Scientist: The target is the sulfurtransferase TusA from Succinivibrionaceae, and the site mixes greasy helical side chains with charges and exposed backbone. How can a nanobody cover the nonpolar parts without stranding the polar ones?

The target sequence is MSTYQLDARTLRCPEPLMLLKAKMRTIAPGDTVELLSDDPVSARDVPAYCQFIGHILIATPSSEHPHRYVVQKKSS

The starting nanobody is QVQLVESGGGSAQPGGSLRLSCAVSGSISRDYILGWFRQAPGKQRELVARIFRPIGLINYADSVKGRFTISRDNGWNTVYLQSNSLKPEDSAVYYCNVRPLSSPRGWSGNYWGQGTQVTVSS

This is the structural model for those sequences.
Amino acid sequence: MSTYQLDARTLRCPEPLMLLKAKMRTIAPGDTVELLSDDPVSARDVPAYCQFIGHILIATPSSEHPHRYVVQKKSS
Amino acid sequence: QVQLVESGGGSAQPGGSLRLSCAVSGSISRDYILGWFRQAPGKQRELVARIFRPIGLINYADSVKGRFTISRDNGWNTVYLQSNSLKPEDSAVYYCNVRPLSSPRGWSGNYWGQGTQVTVSS
Repeated sequence: MSTYQLDARTLRCPEPLMLLKAKMRTIAPGDTVELLSDDPVSARDVPAYCQFIGHILIATPSSEHPHRYVVQKKSS
Repeated sequence: QVQLVESGGGSAQPGGSLRLSCAVSGSISRDYILGWFRQAPGKQRELVARIFRPIGLINYADSVKGRFTISRDNGWNTVYLQSNSLKPEDSAVYYCNVRPLSSPRGWSGNYWGQGTQVTVSS
């Protein structure tokens, strides 16, 4: 079980989501990606992607981690 | 550590073409953006074109769309900028850039080449 970081800060739609999707296709079930995105559109796009595909959205931005999303790849 | 070496700069007439190359060496993560930036005297450095590894997405500045083409070899060891229909306002120092997208803990930042001069006569 591995954790990957993907730093997409300063990038804008559709770039952060495209990068996240591409990384998710290459990792194993149960692996996680920490996406850093300061694009306001990511707050809509990342949860929607996870819901559509079935990936687990573990974390969204908070005061301690203002640009961080953590997504876990579904088992199947 | 990443090293970037630009070449292919020089002088051109308006309407002419130049092909810039950037040799990329050193240790790079697999997710990064390769880009060309330029800076004319008295102006801020600006993005000209960039290509995202591995997704292949390409962005161009509006001022060069339809005239400039970014490309790379199959191994991502060289990135090119084919600069056609050159104008005097394209005169600048052109810089190659690598921006890592996946970084080890503690550092993320840009790598820059030394630049290559492009001069288009007025």

Colleague: All structures and binding outcomes here are computed, not measured. Numbering is sequential along each chain, not by an antibody scheme. The nanobody's CDR2 meets the target's helix around Glu15 and Leu19, CDR1 reaches Lys23, and CDR3 follows a strand and loop from Gln5 to Thr10. I'll call the best design so far the parent sequence.

Scientist: I'm curious whether N59D+L101D leaves the target bound more firmly than the parent sequence does.

Colleague: No, far less firmly, the prediction says. The binder's Leu101 packs against target Leu19 and shares a backbone hydrogen bond with Asp7, while Asn59 only grazes Glu15. The variant has no reliable pose, but both new carboxylates would plausibly sit near target acids.

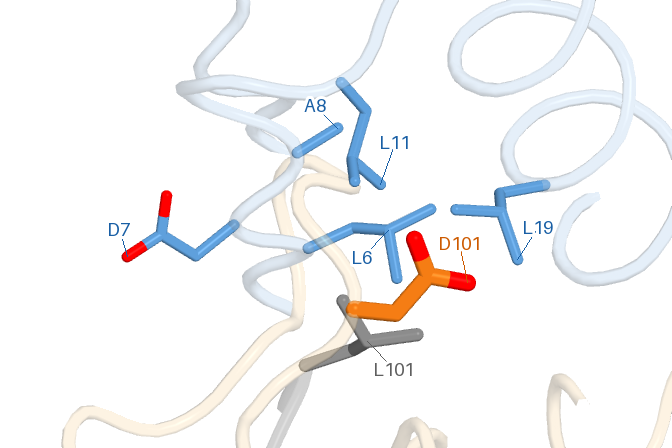
L101D overlaid on the parent's pose near target Asp7 and Leu19, with the old side chain gray, the new one orange and target residues blue. Dashes in these pictures mark polar contacts in a single prediction; some don't hold up in repeat predictions, and the text doesn't count them.

Scientist: If the parent sequence acquires F52H+R99D, which way would binding move?

Colleague: Sharply downward, most likely. The binder's Phe52 covers target Leu11, Glu15 and Leu19, and Arg99 hydrogen-bonds to Thr10 and the backbone of Asp7 and Arg9. Histidine is more polar than phenylalanine, and aspartate cannot replace arginine's hydrogen-bond donors, so either could be responsible.

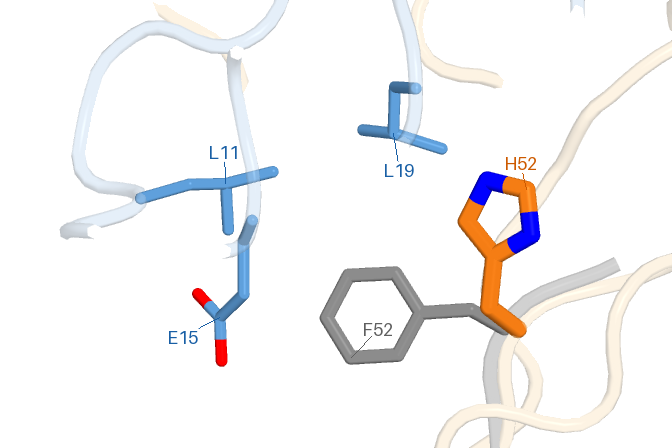
F52H overlaid on the parent's pose, with target Leu11, Glu15 and Leu19.

Scientist: Would R99W+L101N+S102I disrupt binding?

Colleague: Yes, severely, by prediction. This alters three CDR3 contacts together, including the binder's Ser102 hydrogen bond to the target's Gln5 backbone. No dependable pose emerges, so I can't separate their effects.

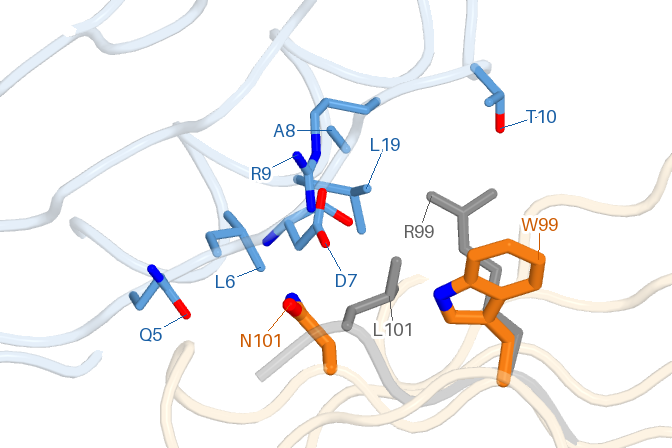
R99W+L101N overlaid on the parent's pose, with target Asp7, Thr10 and Leu19.

Scientist: With F52N+R99D+S102Y, would the binder hold on more firmly?

Colleague: No, it is predicted to hold less firmly. Its placement is uncertain, but asparagine probably covers the target's leucines poorly, and Arg99's donors are again missing. Tyrosine's effect at binder position 102 is unresolved.

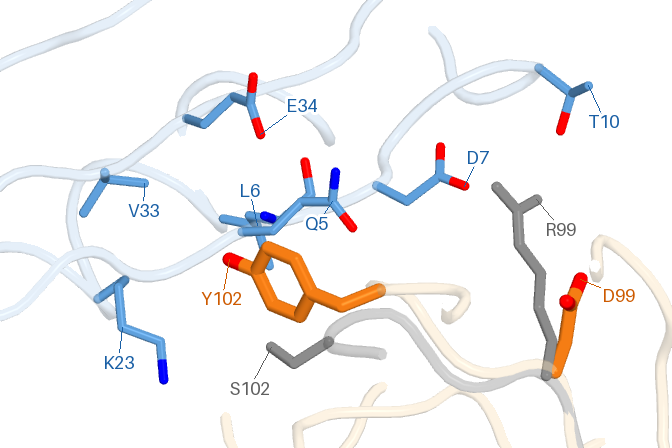
R99D+S102Y overlaid on the parent's pose, with target Gln5, Asp7 and Thr10.

Scientist: Tell me plainly whether R99D+S102V helps or harms.

Colleague: It harms predicted binding greatly, leaving no settled pose. Binder Phe52 is intact this time, which sharpens suspicion of putting an acid near target Asp7. Valine, which removes serine's hydroxyl, could also contribute.

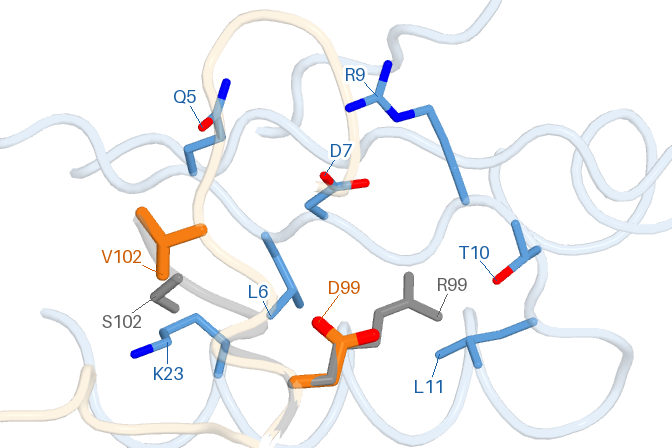
R99D+S102V overlaid on the parent's pose, with target Gln5, Asp7 and Arg9.

Scientist: Predict how R50Y+I55H+S103A shifts affinity.

Colleague: Affinity likely drops steeply. The binder's Arg50 forms a salt bridge with target Glu15, Ile55 rests on Met18 and Leu19, and Ser103 just brushes Gln5. The new arrangement is unclear, but losing a charge pair and making a greasy contact more polar could both hurt.

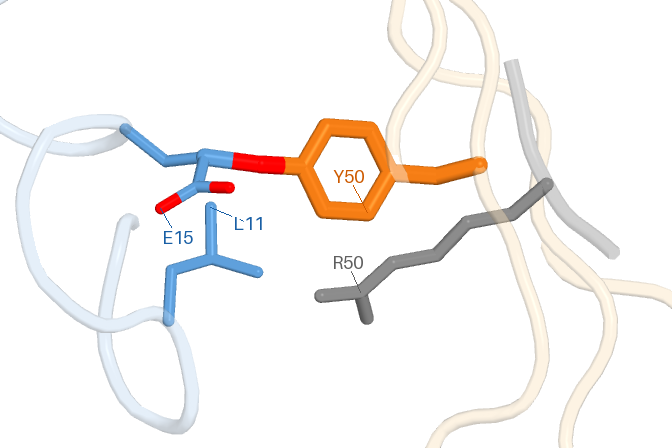
R50Y beside target Leu11 and Glu15.

Scientist: Does R99G+L101D+S103P leave the target more firmly bound?

Colleague: No, the modelled grip is much weaker, with no trustworthy pose. In the binder, glycine removes Arg99's hydrogen-bonding side chain, aspartate brings charge toward target Leu19, and proline restricts the backbone. Any might unseat CDR3.

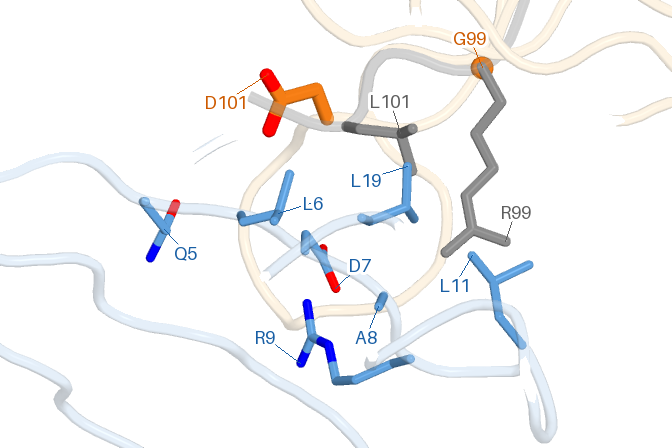
L101D+R99G overlaid on the parent's pose, with target Asp7, Arg9 and Leu19.

Scientist: Suppose the parent sequence gains D31N+S108T. Where does binding go?

Colleague: Far downward, most likely. The binder's Asp31 touches target Leu6 and pairs with Lys23, while Ser108 hardly reaches Asp7. Asparagine may surrender the salt bridge without offering anything in exchange, though the pose is too uncertain to confirm that.

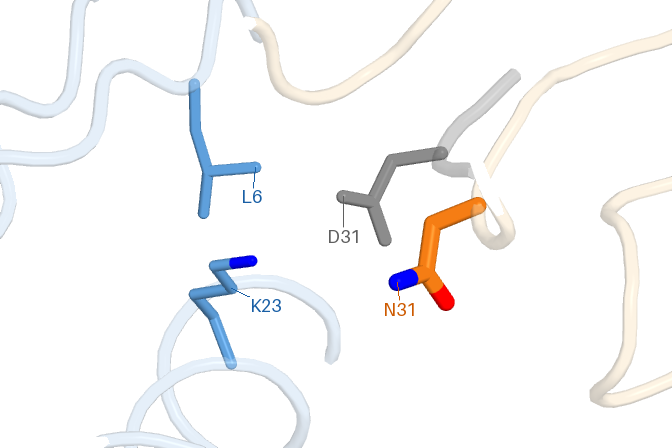
D31N beside target Leu6 and Lys23.

Scientist: Would D31M+L57R+S108P disrupt binding?

Colleague: Yes, predicted binding suffers. The binder loses its charge partner for target Lys23, replaces the leucine lying against Glu15, and gains a proline in CDR3. Without a credible pose, the contacts don't identify the cause.

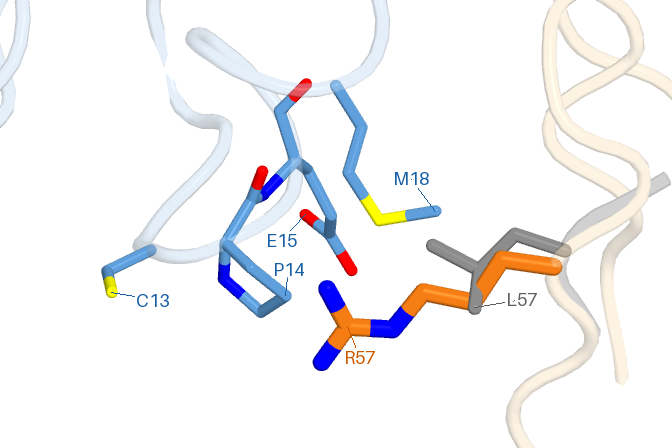
L57R overlaid on the parent's pose, with target Pro14, Glu15 and Met18.

Scientist: Had the binder carried R99F+L101E+S103Y, would it hold more firmly?

Colleague: No, much less firmly in the prediction, and it finds no clear position. Phenylalanine cannot supply Arg99's hydrogen bonds to the target loop, and glutamate probably suits target Leu19 and Asp7 poorly. The tyrosine's share is unknown.

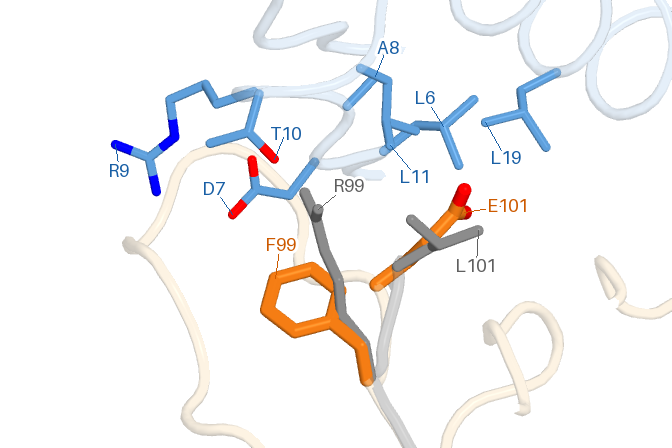
L101E+R99F overlaid on the parent's pose, with target Asp7, Thr10 and Leu19.

Scientist: Does F52L+I55D+S108Q help or harm?

Colleague: It is expected to harm binding badly. No convincing pose remains, but I suspect the aspartate, since binder position 55 faces the target's nonpolar Met18 and Leu19. The other substitutions can't be judged separately.

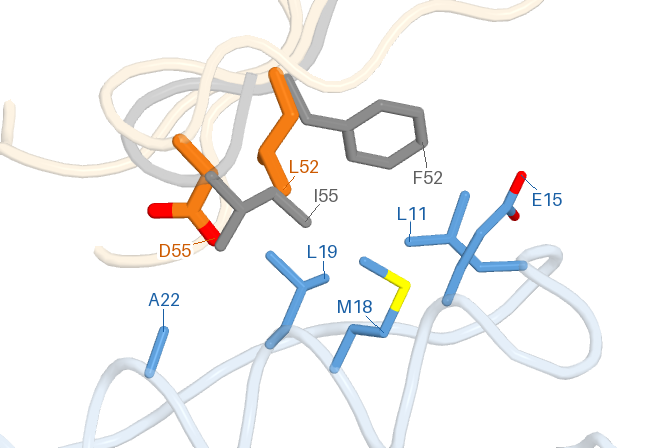
F52L+I55D overlaid on the parent's pose, with target Leu11, Met18 and Leu19.

Scientist: Which direction does R30S+R105G shift affinity?

Colleague: Upward; affinity likely rises, and this becomes the parent sequence. Neither binder arginine makes a lasting target contact. Ser30 now hydrogen-bonds to target Lys23, while Gly105 still makes no steady contact. Removing positive charge near that lysine may help, though the glycine could also matter.

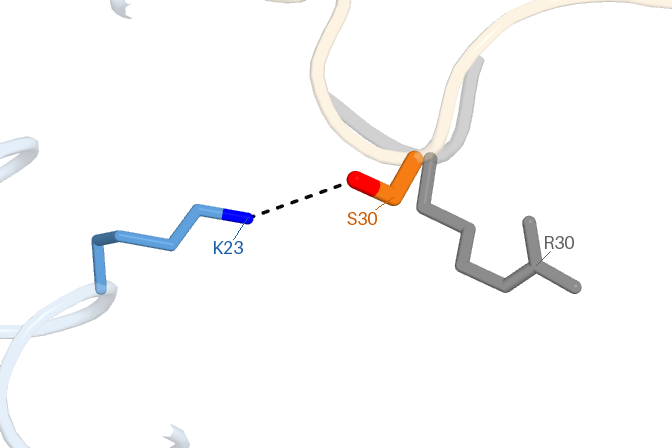
R30S beside target Lys23.

Scientist: Does F52I+L57R leave the target bound more firmly than this parent does?

Colleague: Yes, more firmly by prediction, and both substitutions carry forward. Binder Arg57 keeps leucine's packing on target Glu15 and Met18, reaches Pro14, and adds a salt bridge to Glu15. Ile52 retains target Leu11 and Glu15 but loses Leu19. Binder Ile55 also gains contact with Glu15, while Ile33 leaves Leu11.

Arginine's long stem and charged tip seem suited to this mixed surface. Its earlier appearance in a weaker design involved different companions and a different parent, and neither design isolates it.

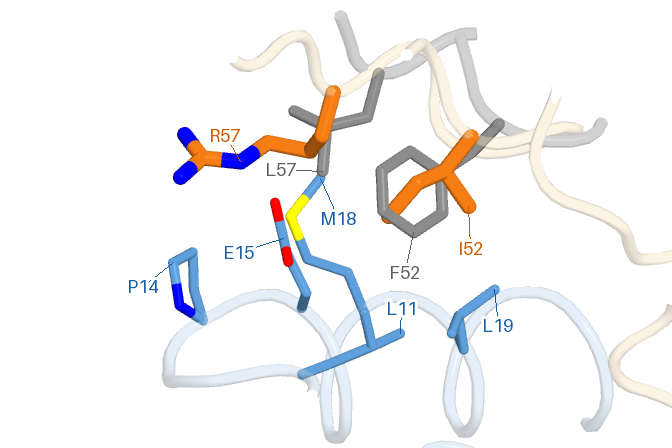
L57R+F52I among target Leu11, Pro14, Glu15 and Met18.

Scientist: If the parent acquires I52M+R99K+S102R, how would binding move?

Colleague: Strongly downward, most likely, with no secure pose. Lysine keeps binder Arg99's charge but lacks the forked tip that may be needed at target Arg9 and Thr10. Flexible methionine at 52, or a bulky charge at 102 near target Leu6, could also interfere.

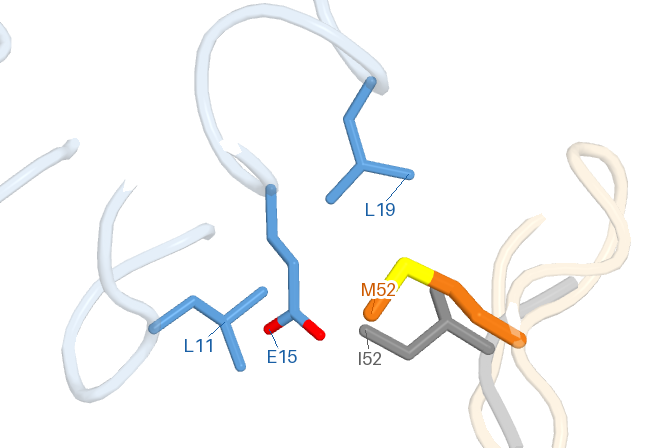
I52M beside target Leu11, Glu15 and Leu19.

Scientist: Would D31M+S102I+S108L disrupt binding?

Colleague: No, it enhances predicted binding and becomes the parent sequence. Binder Met31 trades aspartate's Leu6 contact and Lys23 salt bridge for packing on target Leu19, Ala22 and Lys23. Ile102 packs against target Leu6 and Lys23, where serine only skimmed the strand. Leu108 makes no persistent contact.

Binder Ile52 regains target Leu19 and Pro104 meets Tyr4, although the Ser30 bond to Lys23 and Trp107's contact with Asp7 disappear. Nonpolar coverage, perhaps including lysine's hydrocarbon stem, appears to outweigh those losses.

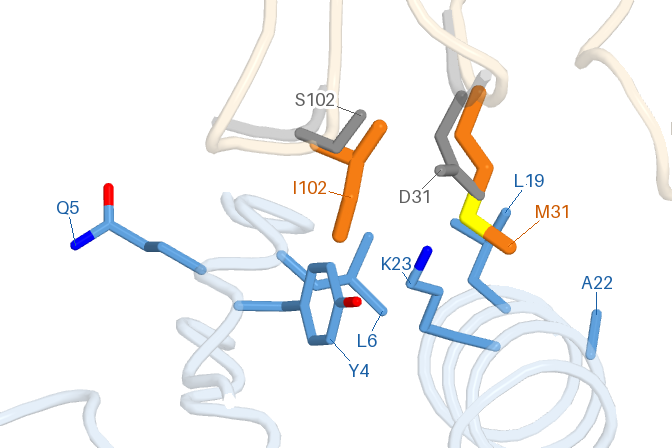
D31M+S102I among target Leu6, Leu19, Ala22 and Lys23.

Scientist: With M31D+I102S, would the binder hold more firmly?

Colleague: No, less firmly, as modelled. Binder Asp31 recovers its salt bridge to target Lys23, but Ser102 makes only glancing contacts and Pro104 leaves target Tyr4. Leu108 is unchanged, so this supports Met31 and Ile102 as a pair without dividing the credit.

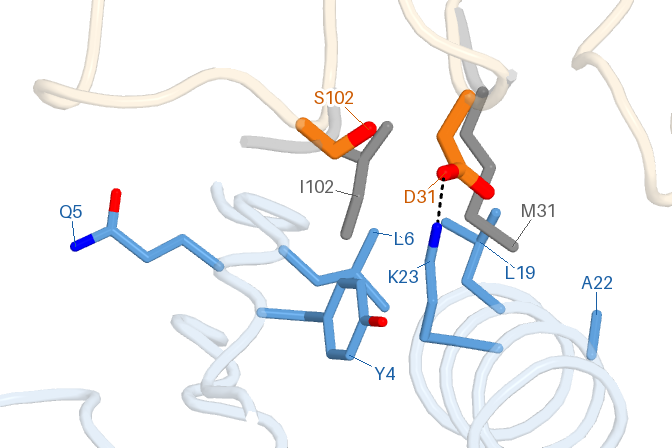
M31D+I102S among target Tyr4, Leu6, Leu19 and Lys23.

Scientist: Plainly, does I102S+W107R help or harm?

Colleague: It harms predicted binding. Binder Ser102 again gives up close packing on target Leu6 and Lys23, and Ile52 loses Leu19. Neither residue at binder position 107 contacts the target consistently, so isoleucine's removal is the likelier cause, though an indirect effect remains possible.

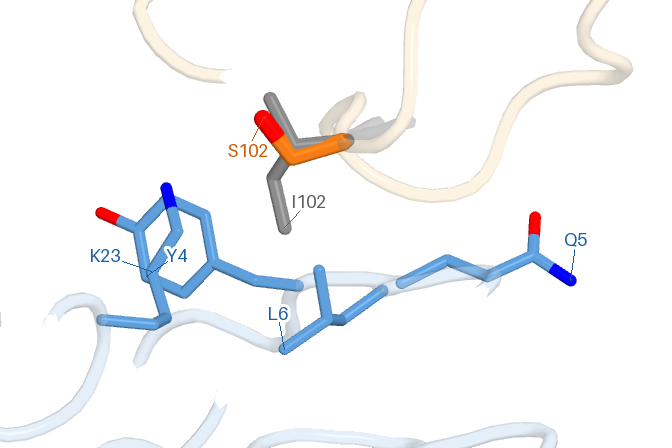
I102S beside target Tyr4, Gln5, Leu6 and Lys23.

Scientist: Which design comes out best overall?

Colleague: The one carrying R30S+D31M+F52I+L57R+S102I+R105G+S108L. It is predicted to bind far better than the start, with a confidently modelled interface.

Its sequence is QVQLVESGGGSAQPGGSLRLSCAVSGSISSMYILGWFRQAPGKQRELVARIIRPIGRINYADSVKGRFTISRDNGWNTVYLQSNSLKPEDSAVYYCNVRPLISPGGWLGNYWGQGTQVTVSS

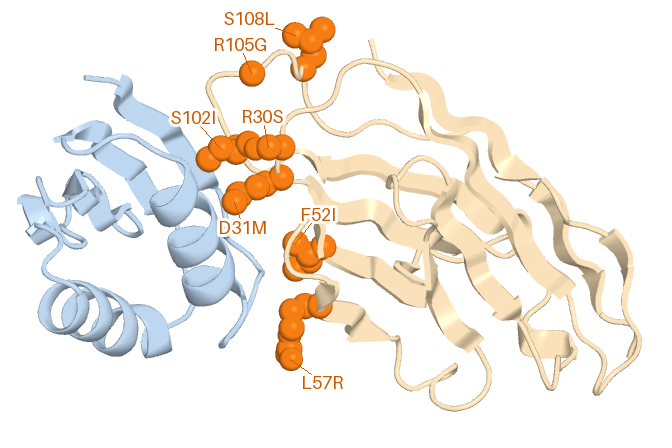
The final complex, with the target pale blue, the binder pale orange and side chains that differ from the start as orange spheres.

Scientist: What does this target want from a binder?

Colleague: The predictions favor nonpolar coverage with well-placed polar anchors. Binder Met31, Ile52, Ile55, Leu101 and Ile102 cover the patch running from target Leu6 and Leu11 across Met18, Leu19, Ala22 and Lys23. Binder Arg50 and Arg57 pair with target Glu15, while Arg99 hydrogen-bonds to Thr10 and the Arg9 backbone. Along the target's strand, binder Leu101 and Ser103 make backbone hydrogen bonds with Asp7 and Gln5, and Pro104 rests on Tyr4.

They disfavor designs that replace binder Arg99, even with lysine, put polar side chains at 52, 55 or 101, or restore Asp31 and Ser102 at the expense of packing. Every design combines substitutions, so these preferences are inferences, and a residue from a weaker combination may still suit another.